The target was a MYB-related protein from durum wheat (Triticum turgidum subsp. durum), possibly a single domain of it: MIPLAPPCHTMFLEGLEKYGRGDWRNISRWSVKTRTPTQVASHAQKYFIRQANAATRGDSKRKSIHDITNP

The starting binder was an antibody Fv: VH: EVQLQESGPGLVKPSETLSLTCTVSGFSLSDYSVSWVRQPPGKGLEWLGVMLISGRTEYNSVFKSRLTISKDNSKNQVSLKLSSVTAADTAVYYCARWRMYTLKDMYWGQGTLVTVSS VL: DIVLTQSPDSLAVSLGERATINCRASESLFDDDRNVLHWFQQKPGQPPKLLIYRASIRASGIPDRFSGSGSRTDFTLTISSLQAEDVAVYYCHQNVKYPLTFGGGTKVEIK

Folding the sequences together gives this model.
Amino acid sequence: MIPLAPPCHTMFLEGLEKYGRGDWRNISRWSVKTRTPTQVASHAQKYFIRQANAATRGDSKRKSIHDITNP
Amino acid sequence: EVQLQESGPGLVKPSETLSLTCTVSGFSLSDYSVSWVRQPPGKGLEWLGVMLISGRTEYNSVFKSRLTISKDNSKNQVSLKLSSVTAADTAVYYCARWRMYTLKDMYWGQGTLVTVSS
Amino acid sequence: DIVLTQSPDSLAVSLGERATINCRASESLFDDDRNVLHWFQQKPGQPPKLLIYRASIRASGIPDRFSGSGSRTDFTLTISSLQAEDVAVYYCHQNVKYPLTFGGGTKVEIK
Repeated sequence: MIPLAPPCHTMFLEGLEKYGRGDWRNISRWSVKTRTPTQVASHAQKYFIRQANAATRGDSKRKSIHDITNP
Repeated sequence: EVQLQESGPGLVKPSETLSLTCTVSGFSLSDYSVSWVRQPPGKGLEWLGVMLISGRTEYNSVFKSRLTISKDNSKNQVSLKLSSVTAADTAVYYCARWRMYTLKDMYWGQGTLVTVSS
Repeated sequence: DIVLTQSPDSLAVSLGERATINCRASESLFDDDRNVLHWFQQKPGQPPKLLIYRASIRASGIPDRFSGSGSRTDFTLTISSLQAEDVAVYYCHQNVKYPLTFGGGTKVEIK
């Protein structure tokens, strides 16, 4: 699975702001637009897994695209 | 259980910096934004700004030059700093769990009174 | 900035009678197929409490005497039969566009 490029990740975060976790249809329709709800859901899974792993480790200093909370 | 709690000094001298911390529990700052809203005694609600999920901030334009909002995900904290305060900044300050469009899952802190006085 | 103008500033209504509060926005609050206007109730010494979101949807636990209507720029909060516990200040709020804004509030009292 190829992660979303930074501009699409920015749109994903804005969609998450508007619609919340789980509303992949509206995030796809109104925010990301260039990705299907399934592609948005896949990206979200990686994002939340990465966020949970960072919280568990308490020490991630290196950023990946899925760690970005300020595009 | 979702909770937000404001903390910080209740008394701040004019020209100094007002500094508050919102400590959250029961949710992740990776999933929800947090807004700061204040209410001067006897007056209406003023939205100050928001810490977005992305880590970006948006500010009320009236306060933008004096206002900084930041977060520390590891401590579950969102901080507010308002510089160069005057008596006009005396208010109850709230933090609130926030999301655009739908507020059905919002929660407010209890609020903390900050008085600006010599 | 989107300005929300509430009317009236204060309202005195007899118990059991209808209270009507208006909110007018300086620009449309319609976005992504929804009207993004919310209503809060605030009693002294308490934080605001969400009553209605997206113009017409009652928040959890809100009695059905509270209803919201309107679209785009003109919105109304109605309390169909005012109760003593409804004495409060009511605010409209938009979060469709930054900066987020509130109406000036409407104080509702028992006549």

The site centered on the target's helical stretch from Leu16 to Tyr19. The antibody's heavy chain (HC) met this stretch with its second and third complementarity-determining regions (CDR-H2 and CDR-H3), while CDR-H1 touched Glu17 and reached Tyr47, Phe48 and Gln51. CDR-L1 of the light chain (LC) faced Lys18, Tyr19, Arg29 and Trp30. Antibody residues are labeled HC or LC and numbered sequentially along each chain; unlabeled residues belong to the target.

All structures were computed models, and all binding outcomes were predictions drawn from them, not measurements. Each design was made from the baseline, the best sequence up to that point, and its replacements were carried forward only if it improved on that baseline.

## Design 1: three loops

The first design combined HC Asp31Leu/Gly55Ser with LC Asp32Ser. HC Asp31 had rested against Phe48, and HC Gly55 had grazed Asn70. LC Asp32 had formed a salt bridge with Lys18, hydrogen-bonded to Tyr19 and lain against Tyr19 and Trp30.

The modeled complex suggested that these replacements loosened binding. HC Leu31 still met Phe48, HC Ser55 made no lasting contact, and LC Ser32 kept everything but the salt bridge. HC Ser30 no longer lay against Gln51. No single replacement could be blamed.

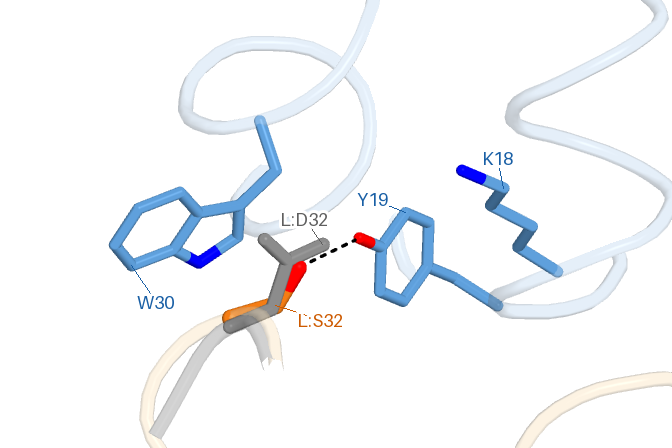
LC Asp32Ser beside Lys18, Tyr19 and Trp30, with the old side chain in gray, the new one in orange and target residues in blue. Throughout, dashed lines are the polar contacts of just the one model drawn; the discussion ignores those that don't recur across predictions.

## Design 2: CDR-H2 and CDR-H3

In HC Ser54Asn/Arg99Asn/Met100Glu, the original serine had only skimmed the target. HC Arg99 had hydrogen-bonded to the Leu16 backbone and touched Glu17, Lys18 and Gly20, while HC Met100 had made a backbone-to-backbone hydrogen bond with Glu17 and touched Lys18.

Together they made for a far worse predicted binder, which could not be placed reliably on the target. Shortening the arginine and bringing a carboxylate near Glu17 were both plausible causes.

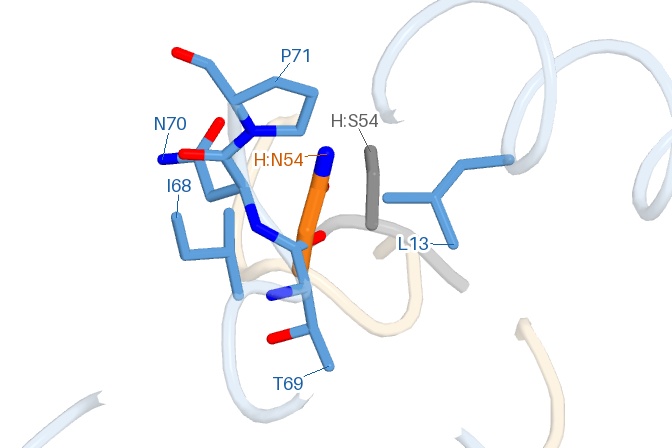
HC Ser54Asn, laid onto the baseline pose, near Leu13, Thr69, Asn70 and Pro71.

## Design 3: LC position 33

LC Asp33Val replaced a CDR-L1 residue that formed a salt bridge with Arg29 and leaned on Trp30.

The variant was predicted to bind worse and was dropped. Its model had no dependable binding position. Valine cannot pair with arginine, so the lost charge was the likely reason.

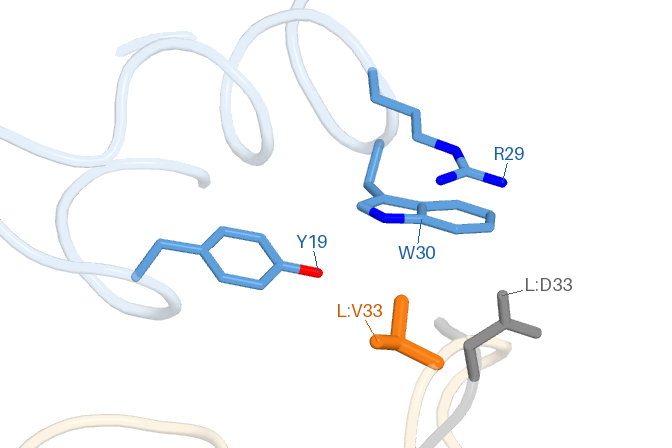
LC Asp33Val, laid onto the baseline pose, near Tyr19, Arg29 and Trp30.

## Design 4: CDR-H3 and CDR-L3

HC Met100Leu/Thr102Glu was combined with LC Asn95Thr. HC Met100 had bonded to the Glu17 backbone and touched Lys18, HC Thr102 had just reached Lys18, and LC Asn95 had made no lasting target contact.

This combination strengthened the predicted interaction and became the baseline. HC Leu100 kept the backbone bond and lay against both Glu17 and Lys18. HC Glu102 touched Tyr19, and both it and HC Tyr101 gained backbone-to-backbone hydrogen bonds with Lys18. LC Thr95 stayed out of contact. The closer main-chain pairing probably outweighed hydrogen bonds lost from HC Ser30, Ser33 and Arg99, although the credit could not be divided among the replacements.

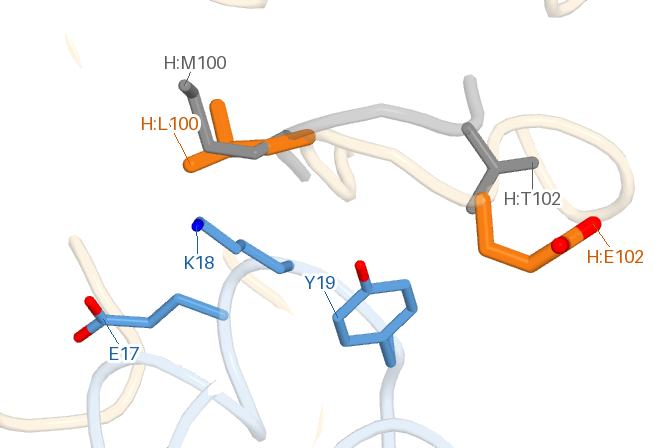
HC Met100Leu/Thr102Glu beside Glu17, Lys18 and Tyr19.

## Design 5: HC position 98

HC Trp98Gly removed a large side chain from the base of CDR-H3, where it had no steady contact with the target.

The change was expected to leave the antibody better able to bind, and it entered the baseline. The glycine made no contact either, but hydrogen bonds involving backbone atoms appeared between HC Ser30 and Tyr47, and between Glu17 and both HC Ile53 and Ser54. The effect was presumably indirect: less bulk or more flexibility may have let the neighboring loops settle onto the target.

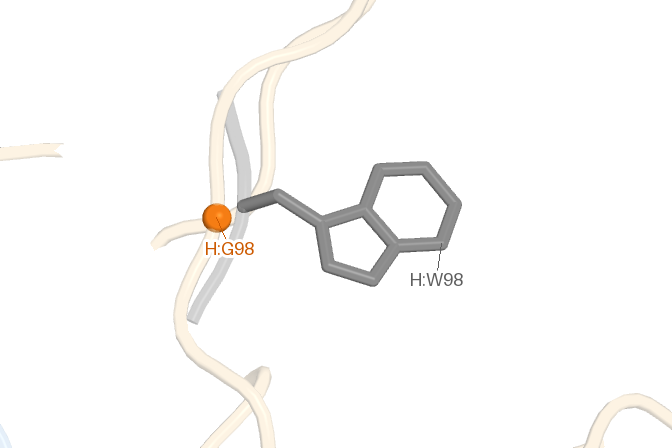
HC Trp98Gly, with no target residue close enough to be drawn.

## Design 6: HC position 102

HC Glu102Tyr put an aromatic ring in place of the glutamate that paired with the Lys18 backbone and touched Tyr19.

In predicted binding, the advantage went to the baseline by a wide margin. The tyrosine only brushed Lys18, Tyr19 and Asp23, and the backbone bond was gone. CDR-H1 also lost contacts with Arg21, Tyr47 and Gln51, though LC Arg34 gained a hydrogen bond to Tyr19. Side chains influence where the main chain can lie, and this one apparently disfavored the pairing with Lys18.

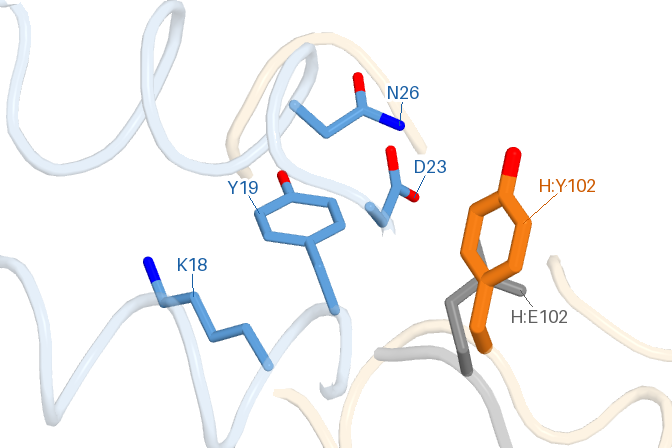
HC Glu102Tyr beside Lys18, Tyr19, Asp23 and Asn26.

## Design 7: HC positions 100 to 102

HC Leu100Ile/Tyr101Arg/Glu102His changed three consecutive residues. The first had bonded to the Glu17 backbone and the other two to that of Lys18, with side chains covering Lys18 and Tyr19.

The model indicated much looser binding. All three backbone bonds disappeared, the isoleucine and histidine scarcely reached the target, and the arginine brought a positive charge close to Lys18. Repulsion and a distorted loop may both have contributed.

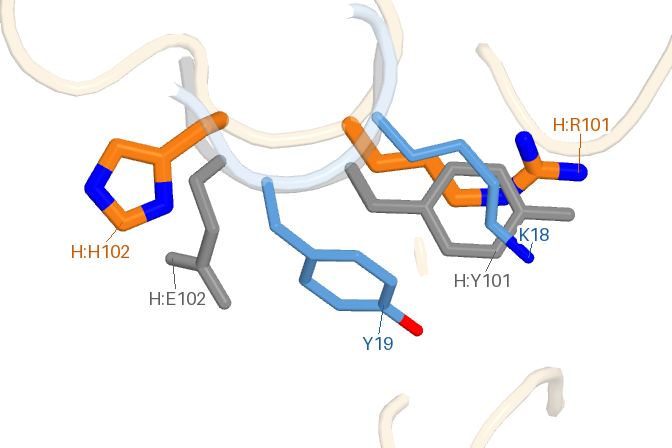
HC Tyr101Arg/Glu102His beside Lys18 and Tyr19.

## Design 8: HC position 100

HC Leu100Gly deleted the side chain of a residue that lay against Lys18 and bonded to the Glu17 backbone.

The result was a poorer binder in the prediction. The backbone bond survived, but the Lys18 contact did not. HC Asp31 traded its packing against Arg21 and Phe48 for a salt bridge with Arg21, and HC Ser30 lost its bond to Tyr47. The leucine probably contributed by covering the hydrocarbon part of the lysine side chain.

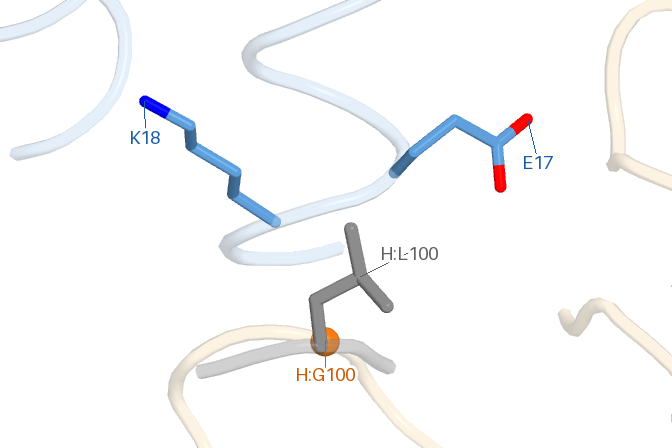
HC Leu100Gly beside Glu17 and Lys18.

## Design 9: HC position 31

HC Asp31Arg reversed the charge of a CDR-H1 residue that sat against Arg21 and Phe48.

This variant was set aside, with weaker computed binding. The new arginine still touched Arg21, placing two positive charges together, and no longer met Phe48. HC Ser30 lost Tyr47 and Gln51. Repulsion may have displaced the loop, a cost that new hydrogen bonds from HC Arg99 and LC Arg34 to Tyr19 did not offset.

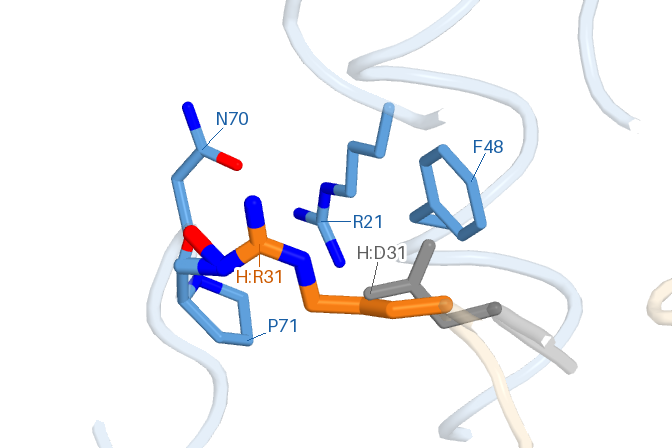
HC Asp31Arg near Arg21, Phe48, Asn70 and Pro71.

## Design 10: LC position 32

LC Asp32Asn substituted a neutral amide for the carboxylate that paired with Lys18, at a residue that also hydrogen-bonded to Tyr19 and lay against Tyr19 and Trp30.

The predicted interaction was left about the same, so the baseline stood. Asparagine kept the Tyr19 hydrogen bond and the Trp30 contact, but the salt bridges from both LC positions 31 and 32 to Lys18 vanished. These charge pairs apparently added little, perhaps because water competes well for an exposed lysine.

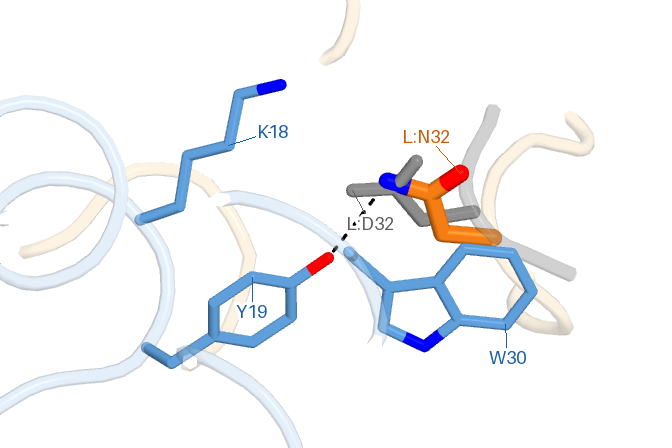
LC Asp32Asn beside Lys18, Tyr19 and Trp30.

## Design 11: HC position 101

HC Tyr101Phe removed the hydroxyl from a residue that bonded to the Lys18 backbone and rested on Lys18 and Tyr19.

The antibody was expected to be less able to bind. Phenylalanine preserved all of those contacts, so they did not explain the result. Elsewhere, HC Ser54 lost its bond to Glu17 and LC Asp31 its salt bridge with Lys18, hinting at a small shift in position.

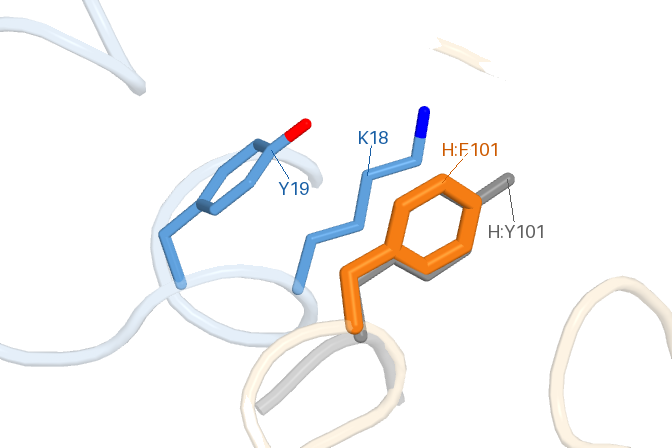
HC Tyr101Phe beside Lys18 and Tyr19.

## Design 12: HC position 33

HC Ser33Asp introduced a charge into CDR-H1, where the serine made only glancing contact with Glu17.

Predicted binding strongly favored the baseline, and the variant had no trustworthy bound arrangement. Two carboxylates forced together would repel, which probably explained why so light a contact mattered so much.

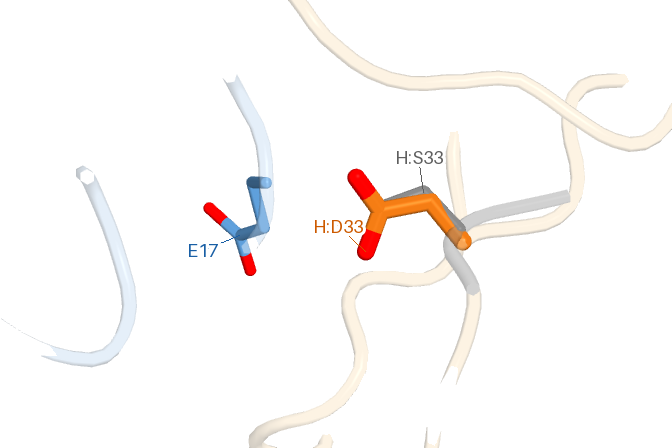
HC Ser33Asp, laid onto the baseline pose, near Glu17.

## Design 13: LC position 32

LC Asp32Ile placed a branched hydrocarbon where the aspartate had engaged Lys18, Tyr19 and Trp30.

Modeling suggested a looser complex. Isoleucine touched only Trp30, the neighboring LC Asp33 lost its own Trp30 contact, and LC Asp31 lost its salt bridge with Lys18. Since asparagine had been tolerated without the charge pairs, the missing Tyr19 hydrogen bond or the awkward shape was the likelier cause.

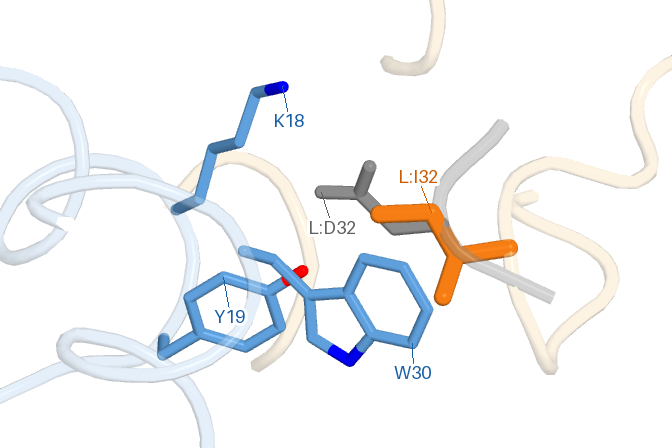
LC Asp32Ile beside Lys18, Tyr19 and Trp30.

## Design 14: CDR-H1 and CDR-L1

HC Ser33Glu was joined to LC Asp32Glu/Arg34Lys. HC Ser33 had lain at the edge of Glu17, LC Asp32 had contacted Lys18, Tyr19 and Trp30, and LC Arg34 had leaned on Tyr19.

These made for a much worse predicted binder, whose placement was uncertain. The LC replacements conserved charge, whereas HC Glu33 again put an acid near Glu17. Design 12 made that the leading suspect, without clearing the other two.

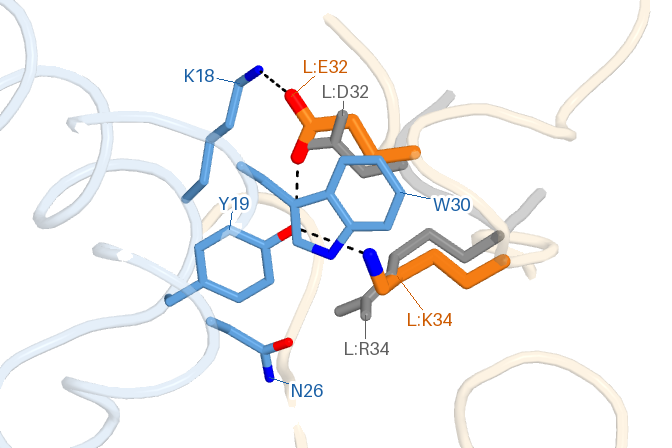
LC Asp32Glu/Arg34Lys near Lys18, Tyr19, Asn26 and Trp30.

## Design 15: the three HC loops

HC Asp31Gln/Ile53Val/Arg99Tyr altered one residue in each loop. HC Asp31 had touched Arg21 and Phe48, HC Ile53 had covered Leu16 and Glu17 and hydrogen-bonded to the latter, and HC Arg99 had bonded to the Leu16 backbone and touched Tyr19 and Gly20.

The variant bound worse in the model and was discarded. The tyrosine kept the Tyr19 and Gly20 contacts and bonded to the Arg21 backbone instead. However, the glutamine and valine hardly reached the target, and HC Ser30 and Ser54 lost their hydrogen bonds. The first two loops appeared to have lost their hold.

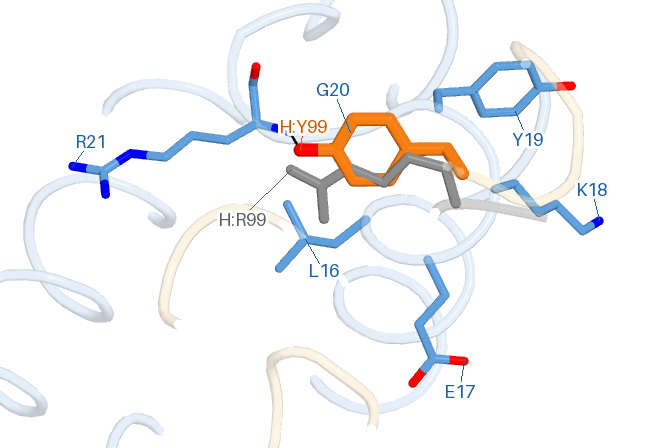
HC Arg99Tyr beside the target stretch from Leu16 to Arg21.

## Design 16: HC position 101

HC Tyr101Asn exchanged the ring lying against Lys18 and Tyr19 for a small amide.

It weakened the predicted interaction. Asparagine retained both contacts and the Lys18 backbone bond, and even added a hydrogen bond to Tyr19, though HC Arg99 lost touch with that residue. The contacts offered no clear explanation. Since phenylalanine had also fallen short, the position may have needed both the ring and its hydroxyl.

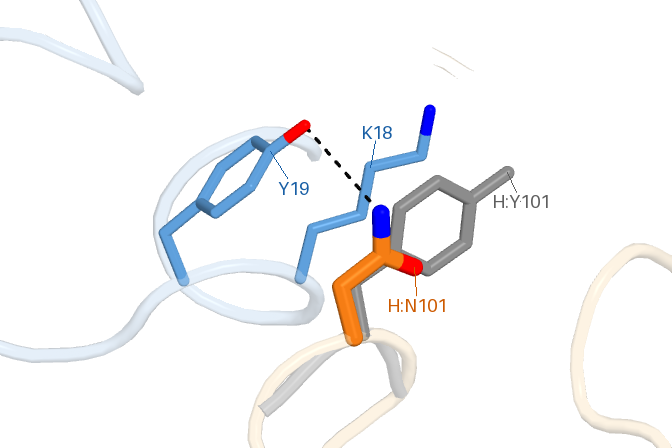
HC Tyr101Asn beside Lys18 and Tyr19.

## Design 17: HC position 52

HC Leu52Phe enlarged a CDR-H2 side chain that rested against Glu17.

The change was predicted to reduce the antibody's ability to bind. The ring still met Glu17, but HC Ser30 lost its bond to Tyr47, and HC Asp31 exchanged its packing against Arg21 and Phe48 for a salt bridge with Arg21. The added bulk may have nudged CDR-H1 out of place.

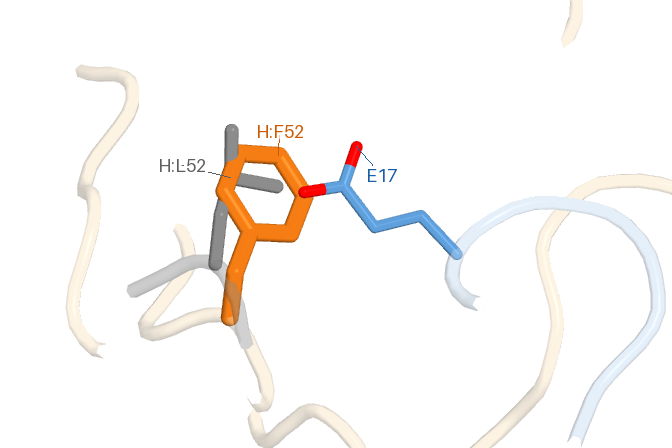
HC Leu52Phe beside Glu17.

## Design 18: the three HC loops

In HC Asp31Val/Ile53Tyr/Glu102Val, the aspartate had contacted Arg21 and Phe48, the isoleucine Leu16 and Glu17, and the glutamate Tyr19 and the Lys18 backbone.

The baseline held a large advantage in predicted binding. HC Tyr53 still covered Leu16 and Glu17 and gained a hydrogen bond to the Leu13 backbone, but lost the one to Glu17. HC Val31 lost Phe48, HC Val102 lost the Lys18 bond, and HC Ser30 and Ser54 lost their hydrogen bonds. The change at position 102 echoed Design 6, though its share could not be isolated.

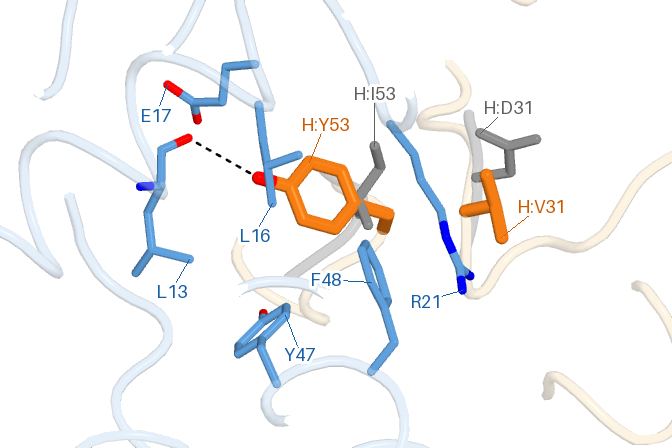
HC Ile53Tyr/Asp31Val, with the old binder laid onto the new pose, near Leu13, Leu16, Glu17, Arg21, Tyr47 and Phe48.

## The resulting antibody

The best design overall was Design 5, carrying HC Trp98Gly/Met100Leu/Thr102Glu and LC Asn95Thr. It was predicted to bind far better than the starting antibody, with moderate confidence in the modeled interface.

Its sequence was: VH: EVQLQESGPGLVKPSETLSLTCTVSGFSLSDYSVSWVRQPPGKGLEWLGVMLISGRTEYNSVFKSRLTISKDNSKNQVSLKLSSVTAADTAVYYCARGRLYELKDMYWGQGTLVTVSS VL: DIVLTQSPDSLAVSLGERATINCRASESLFDDDRNVLHWFQQKPGQPPKLLIYRASIRASGIPDRFSGSGSRTDFTLTISSLQAEDVAVYYCHQTVKYPLTFGGGTKVEIK

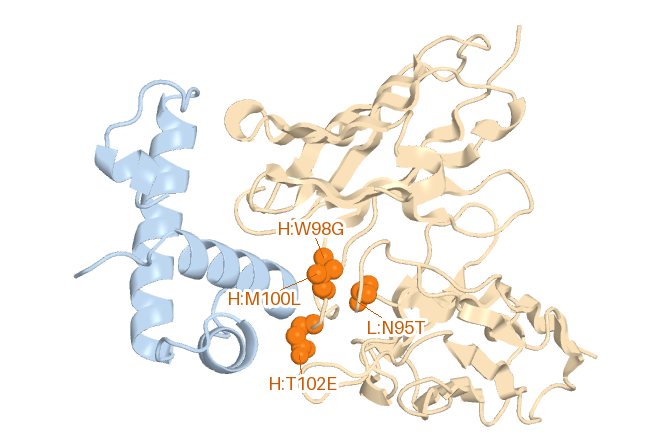
The whole complex, with the target in pale blue, the binder in pale orange and side chains that differ from the start as orange spheres.

## What the target asked of a binder

The predictions favored a CDR-H3 whose main chain paired with Glu17 and Lys18. This went with leucine at HC 100, tyrosine at HC 101 and glutamate at HC 102, supported by glycine in place of tryptophan at HC 98 and accompanied by HC Arg99 bonding to Leu16. Aliphatic side chains at HC 52 and 53 covered Glu17 and Leu16, while HC Ser30 and Asp31 held the patch formed by Arg21, Tyr47, Phe48 and Gln51. In CDR-L1, the models favored aspartate at LC 33 opposite Arg29 and, at LC 32, an aspartate or asparagine able to hydrogen-bond to Tyr19.

The predictions disfavored like charges at close range, particularly an acid at HC 33 near Glu17 and arginine at HC 31 near Arg21. They also disfavored aromatic bulk at HC 52 or 102, loss of the HC 100 side chain, and branched hydrocarbons at LC 32 or 33. A new hydrogen bond or salt bridge was seldom enough by itself, and every design that broke the backbone pairing with Lys18 was predicted to bind far worse.